Designing a minibinder for a DUF6017 domain-containing protein

The target is a DUF6017 domain-containing protein from Bacillota.

Target sequence: MDDPMRIIKQYENYLREKLSIDILIQSNPYEVGRINEIFDLMVDVLCSTAKTIRISGDDKPVDVVKAQFMKIDSGHMEYVLDCLKNQITDIRNVKQYLLATIYNAPLTIDHYYTAKVSYDMAHWKETV

Starting binder: GRAELVAEYERLLRELAEITEELEALEDPDASELIERLDDIAERAYEAMRASGEGYRELERLMRKAKRVRAEAIRRQ

Structure prediction before any mutation:
């Protein structure tokens, strides 16, 4: 039987390399705490032995959640950070918000940036 | 196609870097020419994305950089 702490460390090492955490922190030096929070949550999900994880009020099979989390790269991490910066007041449960945002990131990232680009172009000369 | 999009994106990045260096070296408070070039970069990037239907993440990043340089140029005036 493998040592649980050894397995967790293996996932941590894998994710740290896959997500380029050191580069992400270098690029976002004021977000270190948030980056670590997202990283730790992802490790917890990938190491989970639960049958389901609750996402947006829906109990999803853990293997479905893990499959979505395995799609996350450093670009998705920057997207998740950007989503958090744009949330001003309504995060009552940060963990649940992060779970949903990470889970949906592979599906929502292109639409998010399409909308943001369209807005920015329409307001290019108007905003500073 | 995709090759044309990548080539245009790379040209726009090079132009943005050139404008940034010119702004840093600019002694004259009038940055109007640099601002016009930044506006042109944004328009060309947007049109390239619309023509290809892809590159939204890269375009957003480029526009964000150009907007910051533009804001700096305006502050110097």
């Amino acid at each position: 039987m493998d040592d649980p702490m050894r397995i967790i460390k293996q996932y941590e090492n894998y994710l740290r390399e896959k997500l380029s955490i050191d580069i992400l922190i270098q690029s976002n030096p004021y977000e270190v705490g948030r980056i670590n929070e997202i990283f730790d949550l992802m490790v917890d999900v990938l190491c989970s032995t639960a049958k389901t994880i609750r996402i947006s009020g829906d109990d999803k099979p853990v293997d479905v959640v893990k499959a979505q989390f395995m799609k996350i790269d450093s670009g998705h991490m920057e997207y998740v950070l950007d989503c958090l910066k744009n949330q001003i007041t309504d995060i009552r449960n940060v963990k649940q918000y992060l779970l949903a945002t990470i889970y949906n990131a592979p599906l929502t990232i292109d639409h998010y940036y399409t909308a943001k680009v369209s807005y920015d172009m329409a307001h290019w000369k108007e905003t500073v | 196609g995709r090759a044309e999009l990548v080539a245009e994106y790379e040209r726009l990045l090079r132009e943005l870097a050139e404008i940034t260096e010119e702004l840093e070296a600019l002694e004259d408070p009038d940055a109007s020419e640099l601002i016009e070039r930044l506006d042109d970069i944004a328009e060309r990037a947007y049109e390239a994305m619309r023509a290809s239907g892809e590159g939204y993440r890269e375009l957003e990043r480029l526009m964000r950089k150009a907007k910051r340089v533009r804001a700096e140029a305006i502050r110097r005036q």

Every structure and outcome here is a model's prediction, plausible but never measured.

1. We begin with Y56Q/K67I/R70W, on the binder's third helix. Tyr56 rests against target Tyr113 and Thr114, while Lys67 and Arg70 lie against target Trp124. The combination is predicted to be highly unfavorable for binding. The model cannot place this mutant reliably, so no single swap can be blamed, and the starting design remains the current lead.

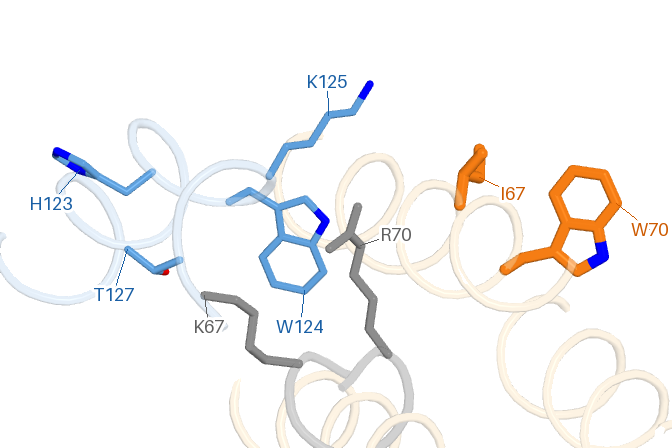
K67I and R70W laid onto the earlier pose near target Trp124 and Lys125, with old side chains gray, new ones orange and target residues blue. Throughout, dashed lines are the polar contacts of just the one model drawn; some don't hold up in repeat predictions, and the text doesn't count them.

2. Next comes E60T/M63W/K67Y, on the same helix. Glu60 forms a salt bridge with target Lys116 and touches Tyr113 and Val117. Met63 meets target Asp120, Met121 and Trp124, and Lys67 shares that tryptophan. Under these swaps, the modelled interface becomes much weaker. No dependable pose emerges. Threonine cannot keep the salt bridge and the new rings may crowd the site, but we cannot separate these possibilities.

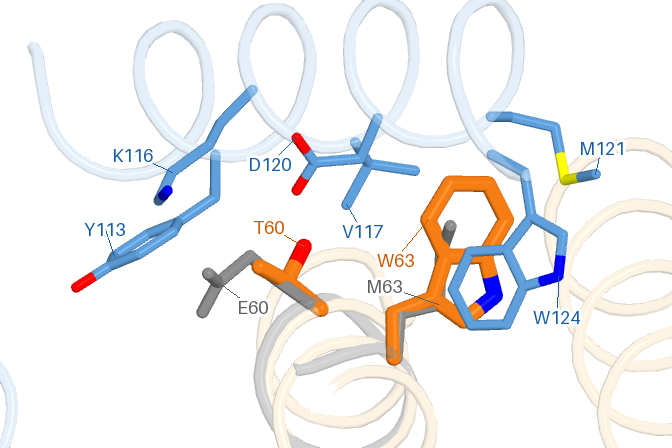
M63W and E60T laid onto the earlier pose, with target Lys116, Val117, Met121 and Trp124.

3. A42Q/Y56R changes both ends of the interface. Ala42, on the second helix, sits against target Trp124, and Tyr56 against target Tyr113 and Thr114. This binder should bind far less avidly than the current lead, the model predicts. Its position on the target is uncertain. Perhaps these spots dislike long polar side chains.

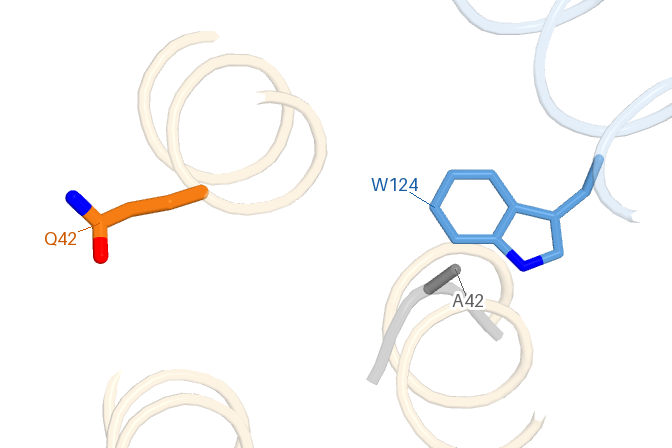
A42Q laid onto the earlier pose beside target Trp124.

4. Now consider S52A/R57H. Ser52, on the second helix, has no lasting contact with the target, while Arg57, on the third, leans on target Ile109 and Tyr113. The change increases the binder's predicted affinity. Ala52 still makes no steady contact, but His57 settles against target Gly75, Glu78 and Tyr113. The binder's Arg61 and Arg64 gain salt bridges to target Asp82, and its Met63 reaches target Val117. A compact ring may seat the helix better, although alanine could help by stabilizing the fold. Both swaps are carried forward in the current lead.

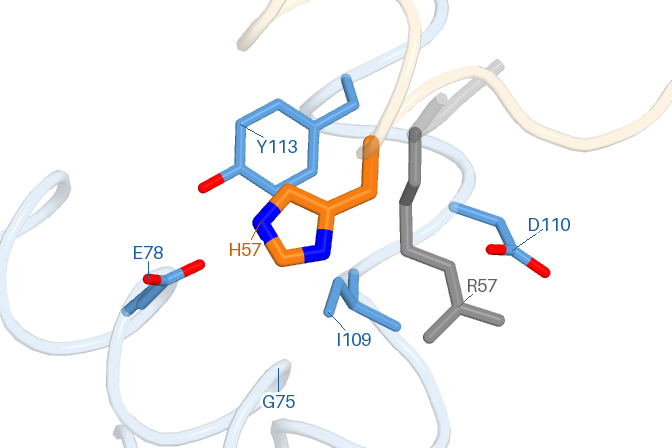
R57H among target Gly75, Glu78, Ile109 and Tyr113.

5. In D39E/E43H, both swaps fall on the second helix. Asp39 hydrogen-bonds to target Trp124, and Glu43 only grazes target Met121. Predicted affinity is sharply reduced. We get no trustworthy pose. Glutamate keeps the charge but adds a carbon, which might misplace the hydrogen bond, though the histidine could equally be responsible.

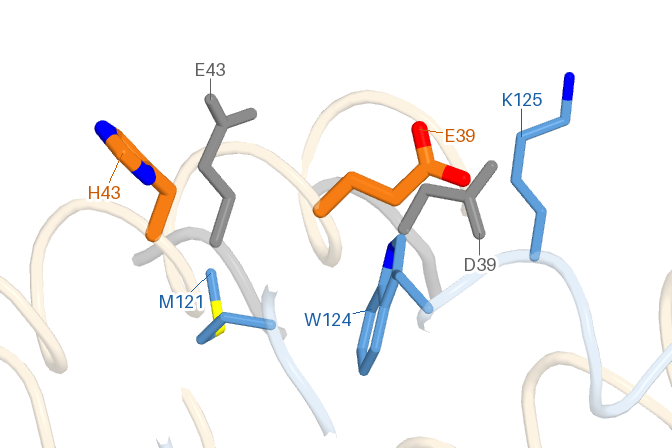
D39E and E43H near target Met121, Trp124 and Lys125.

6. L59T alters a third-helix leucine that, in the current lead, has no steady hold on the target. The mutant is expected to bind about as well. Thr59 touches target Val117, the binder's Tyr46 hydrogen-bonds to target Ser118, and its Asp39 presses on target Trp124. However, the salt bridges to target Asp82 disappear, as does Arg70's contact with target Trp124. Gains and losses seem to cancel, and we keep leucine.

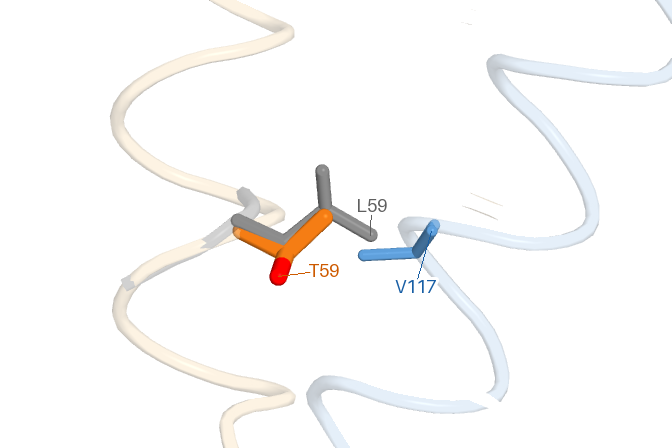
L59T beside target Val117.

7. Take D39W/M63S. Asp39 supplies the hydrogen bond to target Trp124, and Met63 spans target Val117, Asp120, Met121 and Trp124. The pair is computed to be very unfavorable for binding. The model finds no convincing arrangement. Serine probably leaves a largely nonpolar patch uncovered, but the loss of Asp39 may matter too.

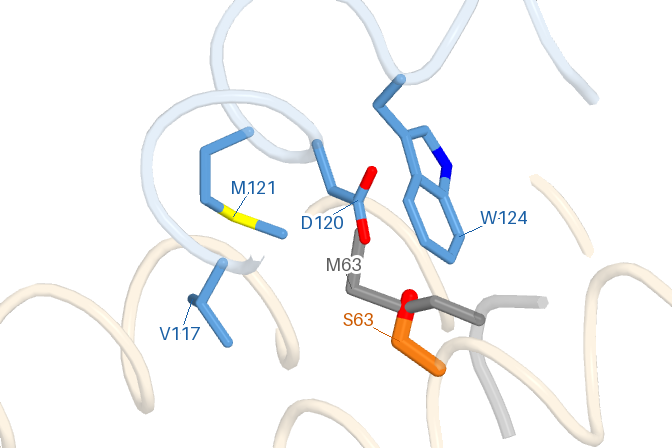
M63S facing target Val117, Asp120, Met121 and Trp124.

8. R61H/R70E replaces arginines on the third helix. Arg61 pairs with target Glu78 and Asp82, and Arg70 lies along target Trp124 and Lys125. Here the predicted interface becomes far weaker. His61 has no steady partner, and Glu70 hardly reaches the tryptophan. The binder's Glu60 loses its salt bridge, and Met63 and Ala66 lose packing, despite new contacts from Leu38 to target Trp124 and Ala71 to target Val128. Removing charge opposite the acidic patch plausibly helps unseat the helix.

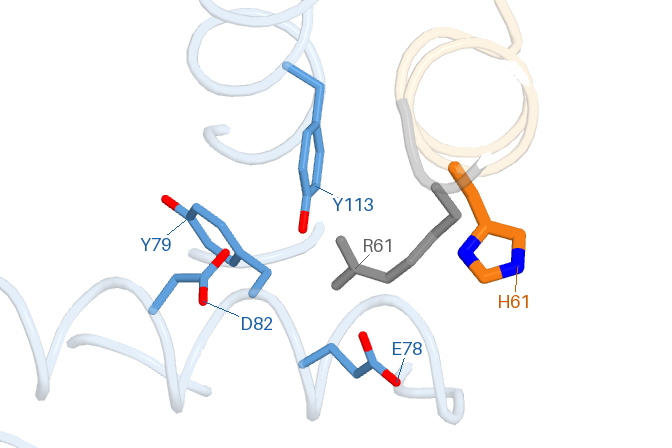
R61H near target Glu78, Tyr79, Asp82 and Tyr113.

9. A66M enlarges a third-helix alanine that touches target Trp124. By prediction, this binder should bind less avidly than the current lead. Met66 still meets the tryptophan. The binder's Tyr46 gains a hydrogen bond to target Ser118 and its Lys67 a salt bridge to target Asp120, while Arg61 lets go of target Asp82. Extra bulk may shift the helix, though the contacts do not clearly explain the loss.

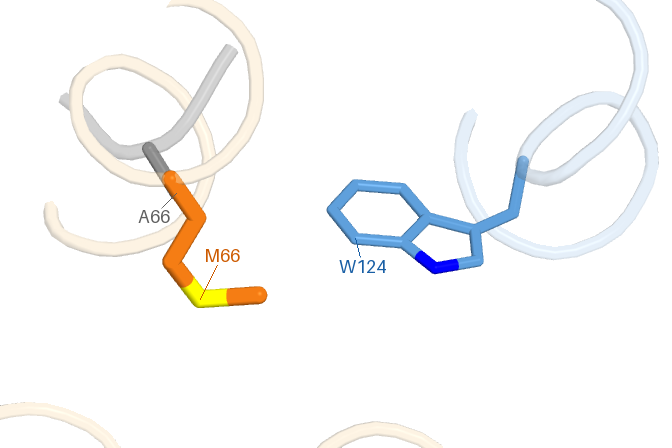
A66M beside target Trp124.

10. With E60Y we return to Glu60, which touches target Tyr113 and Val117 and pairs with target Lys116, but also sits near the like charges of target Asp82 and Asp120. The swap greatly decreases the binder's computed affinity. Losing the salt bridge may contribute in this particular background, but without a credible pose the cause stays open.

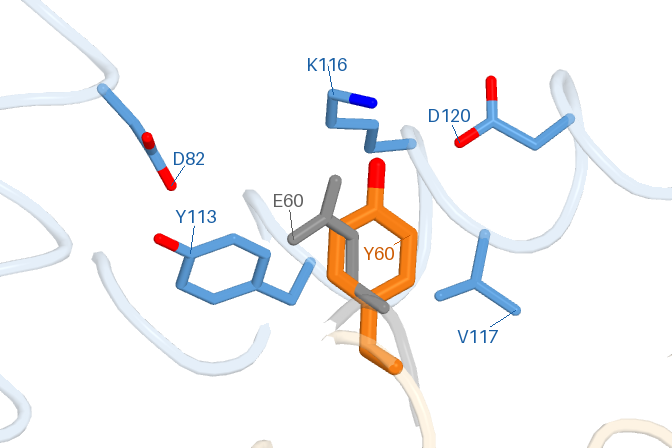
E60Y laid onto the earlier pose near target Tyr113, Lys116, Val117 and Asp120.

11. Next is E43R/Y46K/H57F. Glu43 brushes target Met121, Tyr46 covers target Val117 and Met121, and His57 meets target Gly75, Glu78 and Tyr113. Modelled affinity is greatly reduced. The mutant has no well-defined placement. Putting positive charges beside a nonpolar patch, at the cost of a tyrosine ring, is a plausible cause.

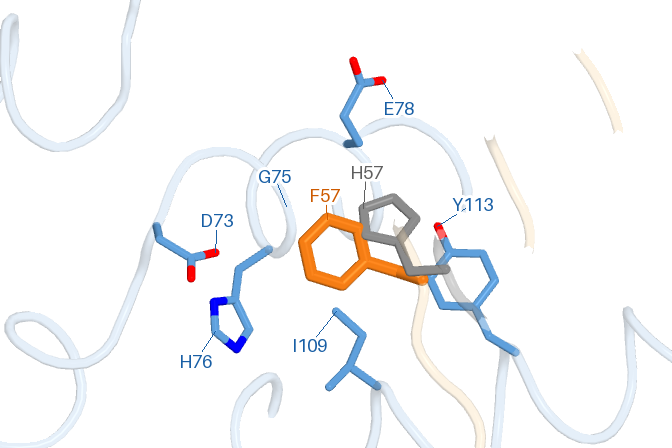
H57F near target Gly75, Glu78, Ile109 and Tyr113.

12. R70V shortens the arginine that lies against target Trp124 and Lys125. This mutant is predicted to bind much worse. No reliable complex forms in the model. Valine lacks arginine's reach and positive charge, both useful beside an aromatic ring, and it also suits helices less well.

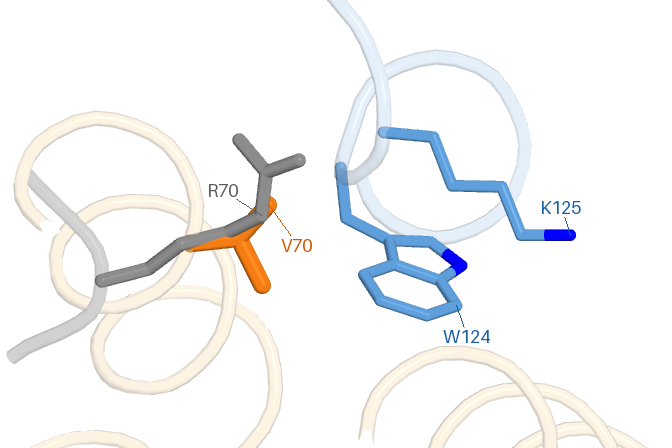
R70V near target Trp124 and Lys125.

13. D39F/R61N changes Asp39, the hydrogen-bond partner of target Trp124, and Arg61, which bridges to target Glu78 and Asp82. The model rates it as strongly unfavorable for binding. The pose is unresolved. Phenylalanine cannot accept that hydrogen bond and asparagine cannot form salt bridges, so either swap could be costly.

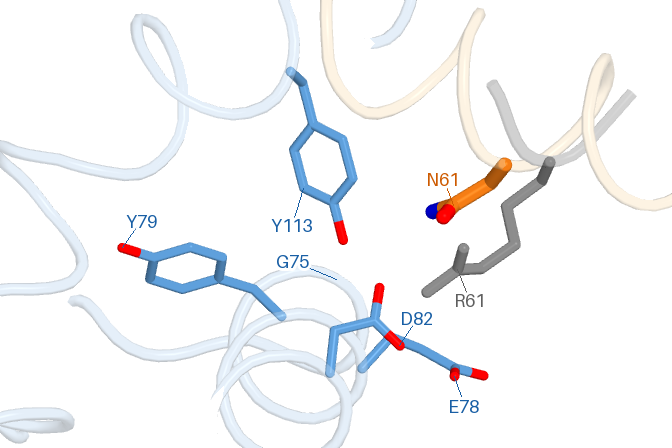
R61N near target Glu78, Tyr79 and Asp82.

14. L38W/R61N combines that same swap of Arg61, opposite the target's acidic patch, with a swap of Leu38, which skims target Trp124 from the second helix. The interface is expected to become much weaker. Again the model cannot settle on a pose. Every mutant lacking Arg61 has fared badly, suggesting its charge matters, though each carries another swap.

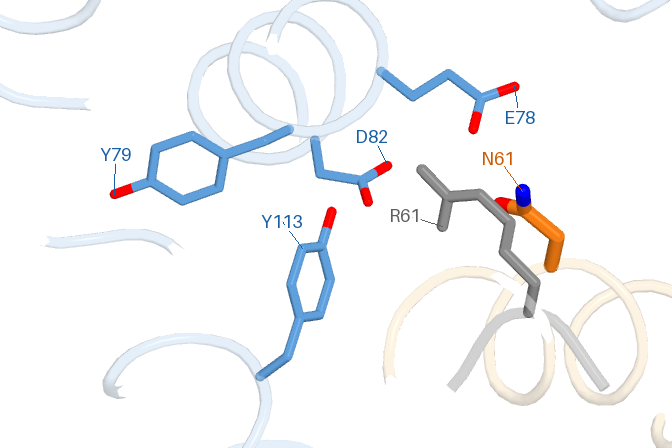
R61N laid onto the earlier pose near target Glu78, Tyr79 and Asp82.

15. Now we see H57F alone, replacing the histidine against target Gly75, Glu78 and Tyr113. This binder should bind more avidly than the current lead, according to the model. Phe57 keeps the same neighbors, so its more hydrophobic ring may simply bury better. This also points toward the swaps at 43 and 46 as the trouble in mutant 11. Phe57 joins the current lead.

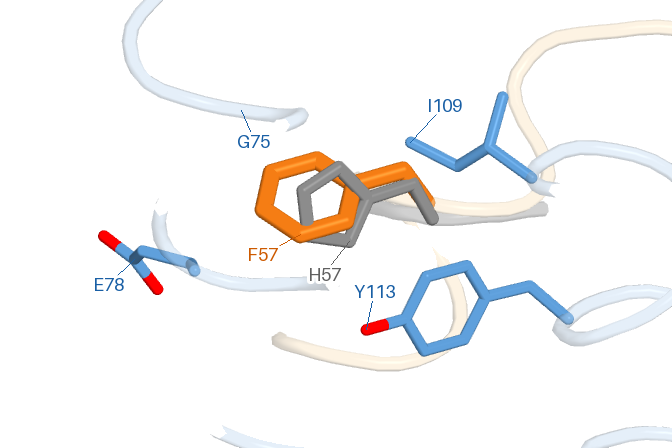
H57F with target Gly75, Glu78, Ile109 and Tyr113.

16. Y56P/F57H/M63F reworks the third helix. Tyr56 touches target Asp110, Tyr113 and Thr114; Phe57 touches target Gly75, Glu78 and Tyr113; and Met63 touches target Val117, Met121 and Trp124. Together the swaps increase the binder's predicted affinity. Pro56 keeps the tyrosine's partners, His57 leaves Glu78 but hydrogen-bonds to Tyr113, and Phe63 adds target Asp120. The binder's Leu38 and Asp39 close on target Trp124, and Glu43 on target Met121, although Ala42 leaves Met121 and Arg61 releases target Asp82. Proline may suit the start of the helix, and phenylalanine may fill the nonpolar patch better, but neither is tested alone. This mutant becomes the current lead.

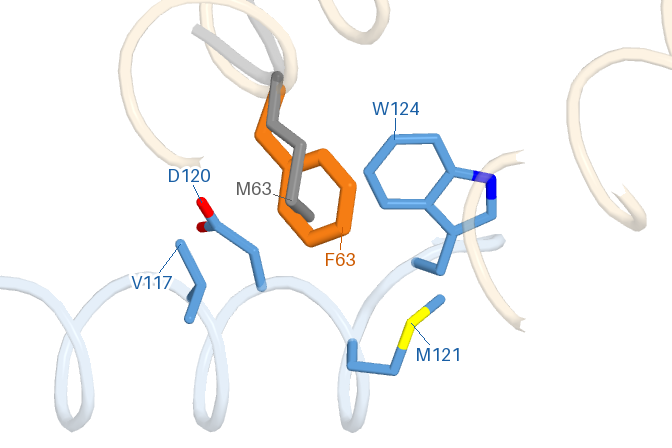
M63F against target Val117, Asp120, Met121 and Trp124.

17. In H57R/E60Y/R70K, His57 starts out touching target Gly75 and hydrogen-bonded to target Tyr113, Glu60 is paired with target Lys116, and Arg70 only brushes target Trp124 and Lys125. Computed affinity is reduced. Arg57 reaches target Ile109 but lacks the hydrogen bond, Tyr60 keeps the packing without the salt bridge, and Lys70 stays peripheral. The binder's Arg61 and Arg64 also release target Glu78 and Asp82. The combined loss of polar links probably explains the drop.

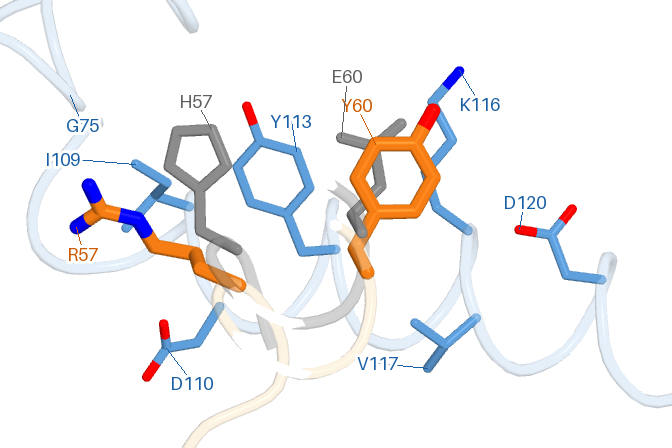
H57R and E60Y near target Gly75, Ile109, Tyr113 and Lys116.

18. H57W enlarges the ring that touches target Gly75 and hydrogen-bonds to target Tyr113. The mutant is modelled as binding worse. Trp57 still rests on Tyr113, but the hydrogen bond and the glycine contact are gone. A site that accepts histidine and phenylalanine may be too tight for tryptophan.

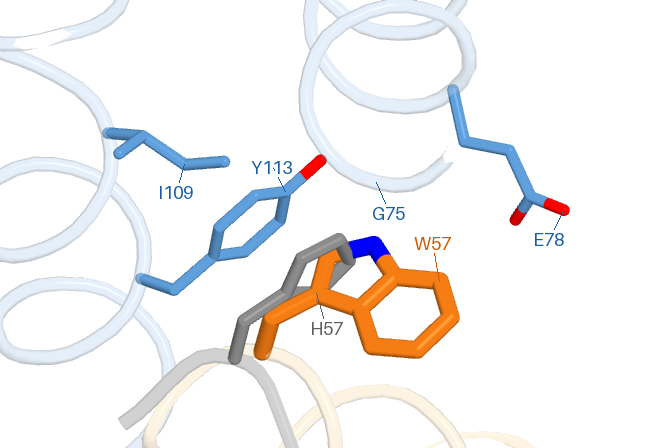
H57W near target Gly75, Glu78, Ile109 and Tyr113.

19. E43I/E60W replaces Glu43, now against target Met121, and Glu60, which touches target Tyr113 and Val117 and pairs with Lys116. The combination is predicted to be roughly neutral for binding. Both new residues retain the old packing partners, but the Lys116 salt bridge goes. The binder's Arg64 loses both its bridge to target Asp82 and its unfavorable closeness to Lys116. Added nonpolar surface may offset the lost bridges, so Glu60 is replaceable in this setting. The current lead stands.

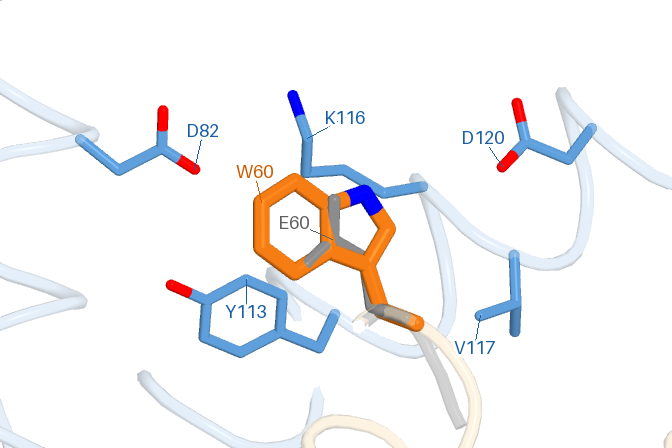
E60W near target Tyr113, Lys116, Val117 and Asp120.

The best design overall is mutant 16, which differs from the start by S52A/Y56P/R57H/M63F. Its interface is modelled with confidence, and it is predicted to bind far better than the starting design.

Final binder: GRAELVAEYERLLRELAEITEELEALEDPDASELIERLDDIAERAYEAMRAAGEGPHELERLFRKAKRVRAEAIRRQ

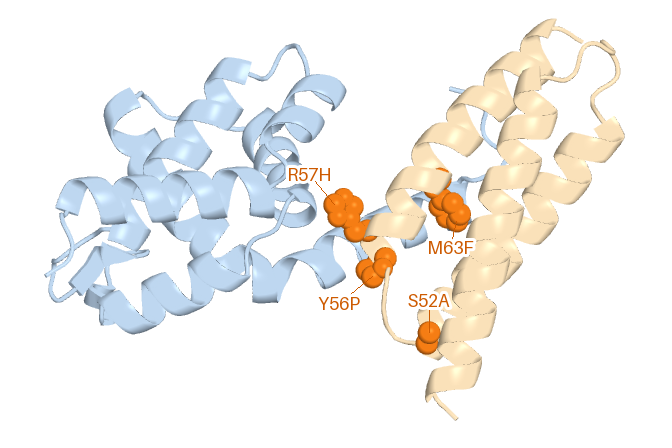
The final complex, with the target pale blue, the binder pale orange and side chains changed from the start as orange spheres.

So what does this target want? The predictions favor nonpolar cover over its Val117, Met121 and Trp124, supplied by the binder's Tyr46, Leu59 and Phe63. Around that tryptophan, they favor small alanines at 42 and 66, Leu38, a hydrogen bond from Asp39, and long basic side chains at 67 and 70. Beside target Tyr113, they favor a modest ring at 57, histidine or phenylalanine, with proline fitting at 56. Complementary charges complete the interface: the binder's Arg61, Arg64 and Lys67 meet target Glu78, Asp82 and Asp120, while its Glu60 meets target Lys116.

The single swaps argue against tryptophan at 57, methionine at 66, valine at 70 and, in the background tested, tyrosine at 60. Less certainly, because other swaps came along, the predictions discourage replacing Asp39 or Arg61, putting a charge at 46, or shrinking 63 to a small polar residue.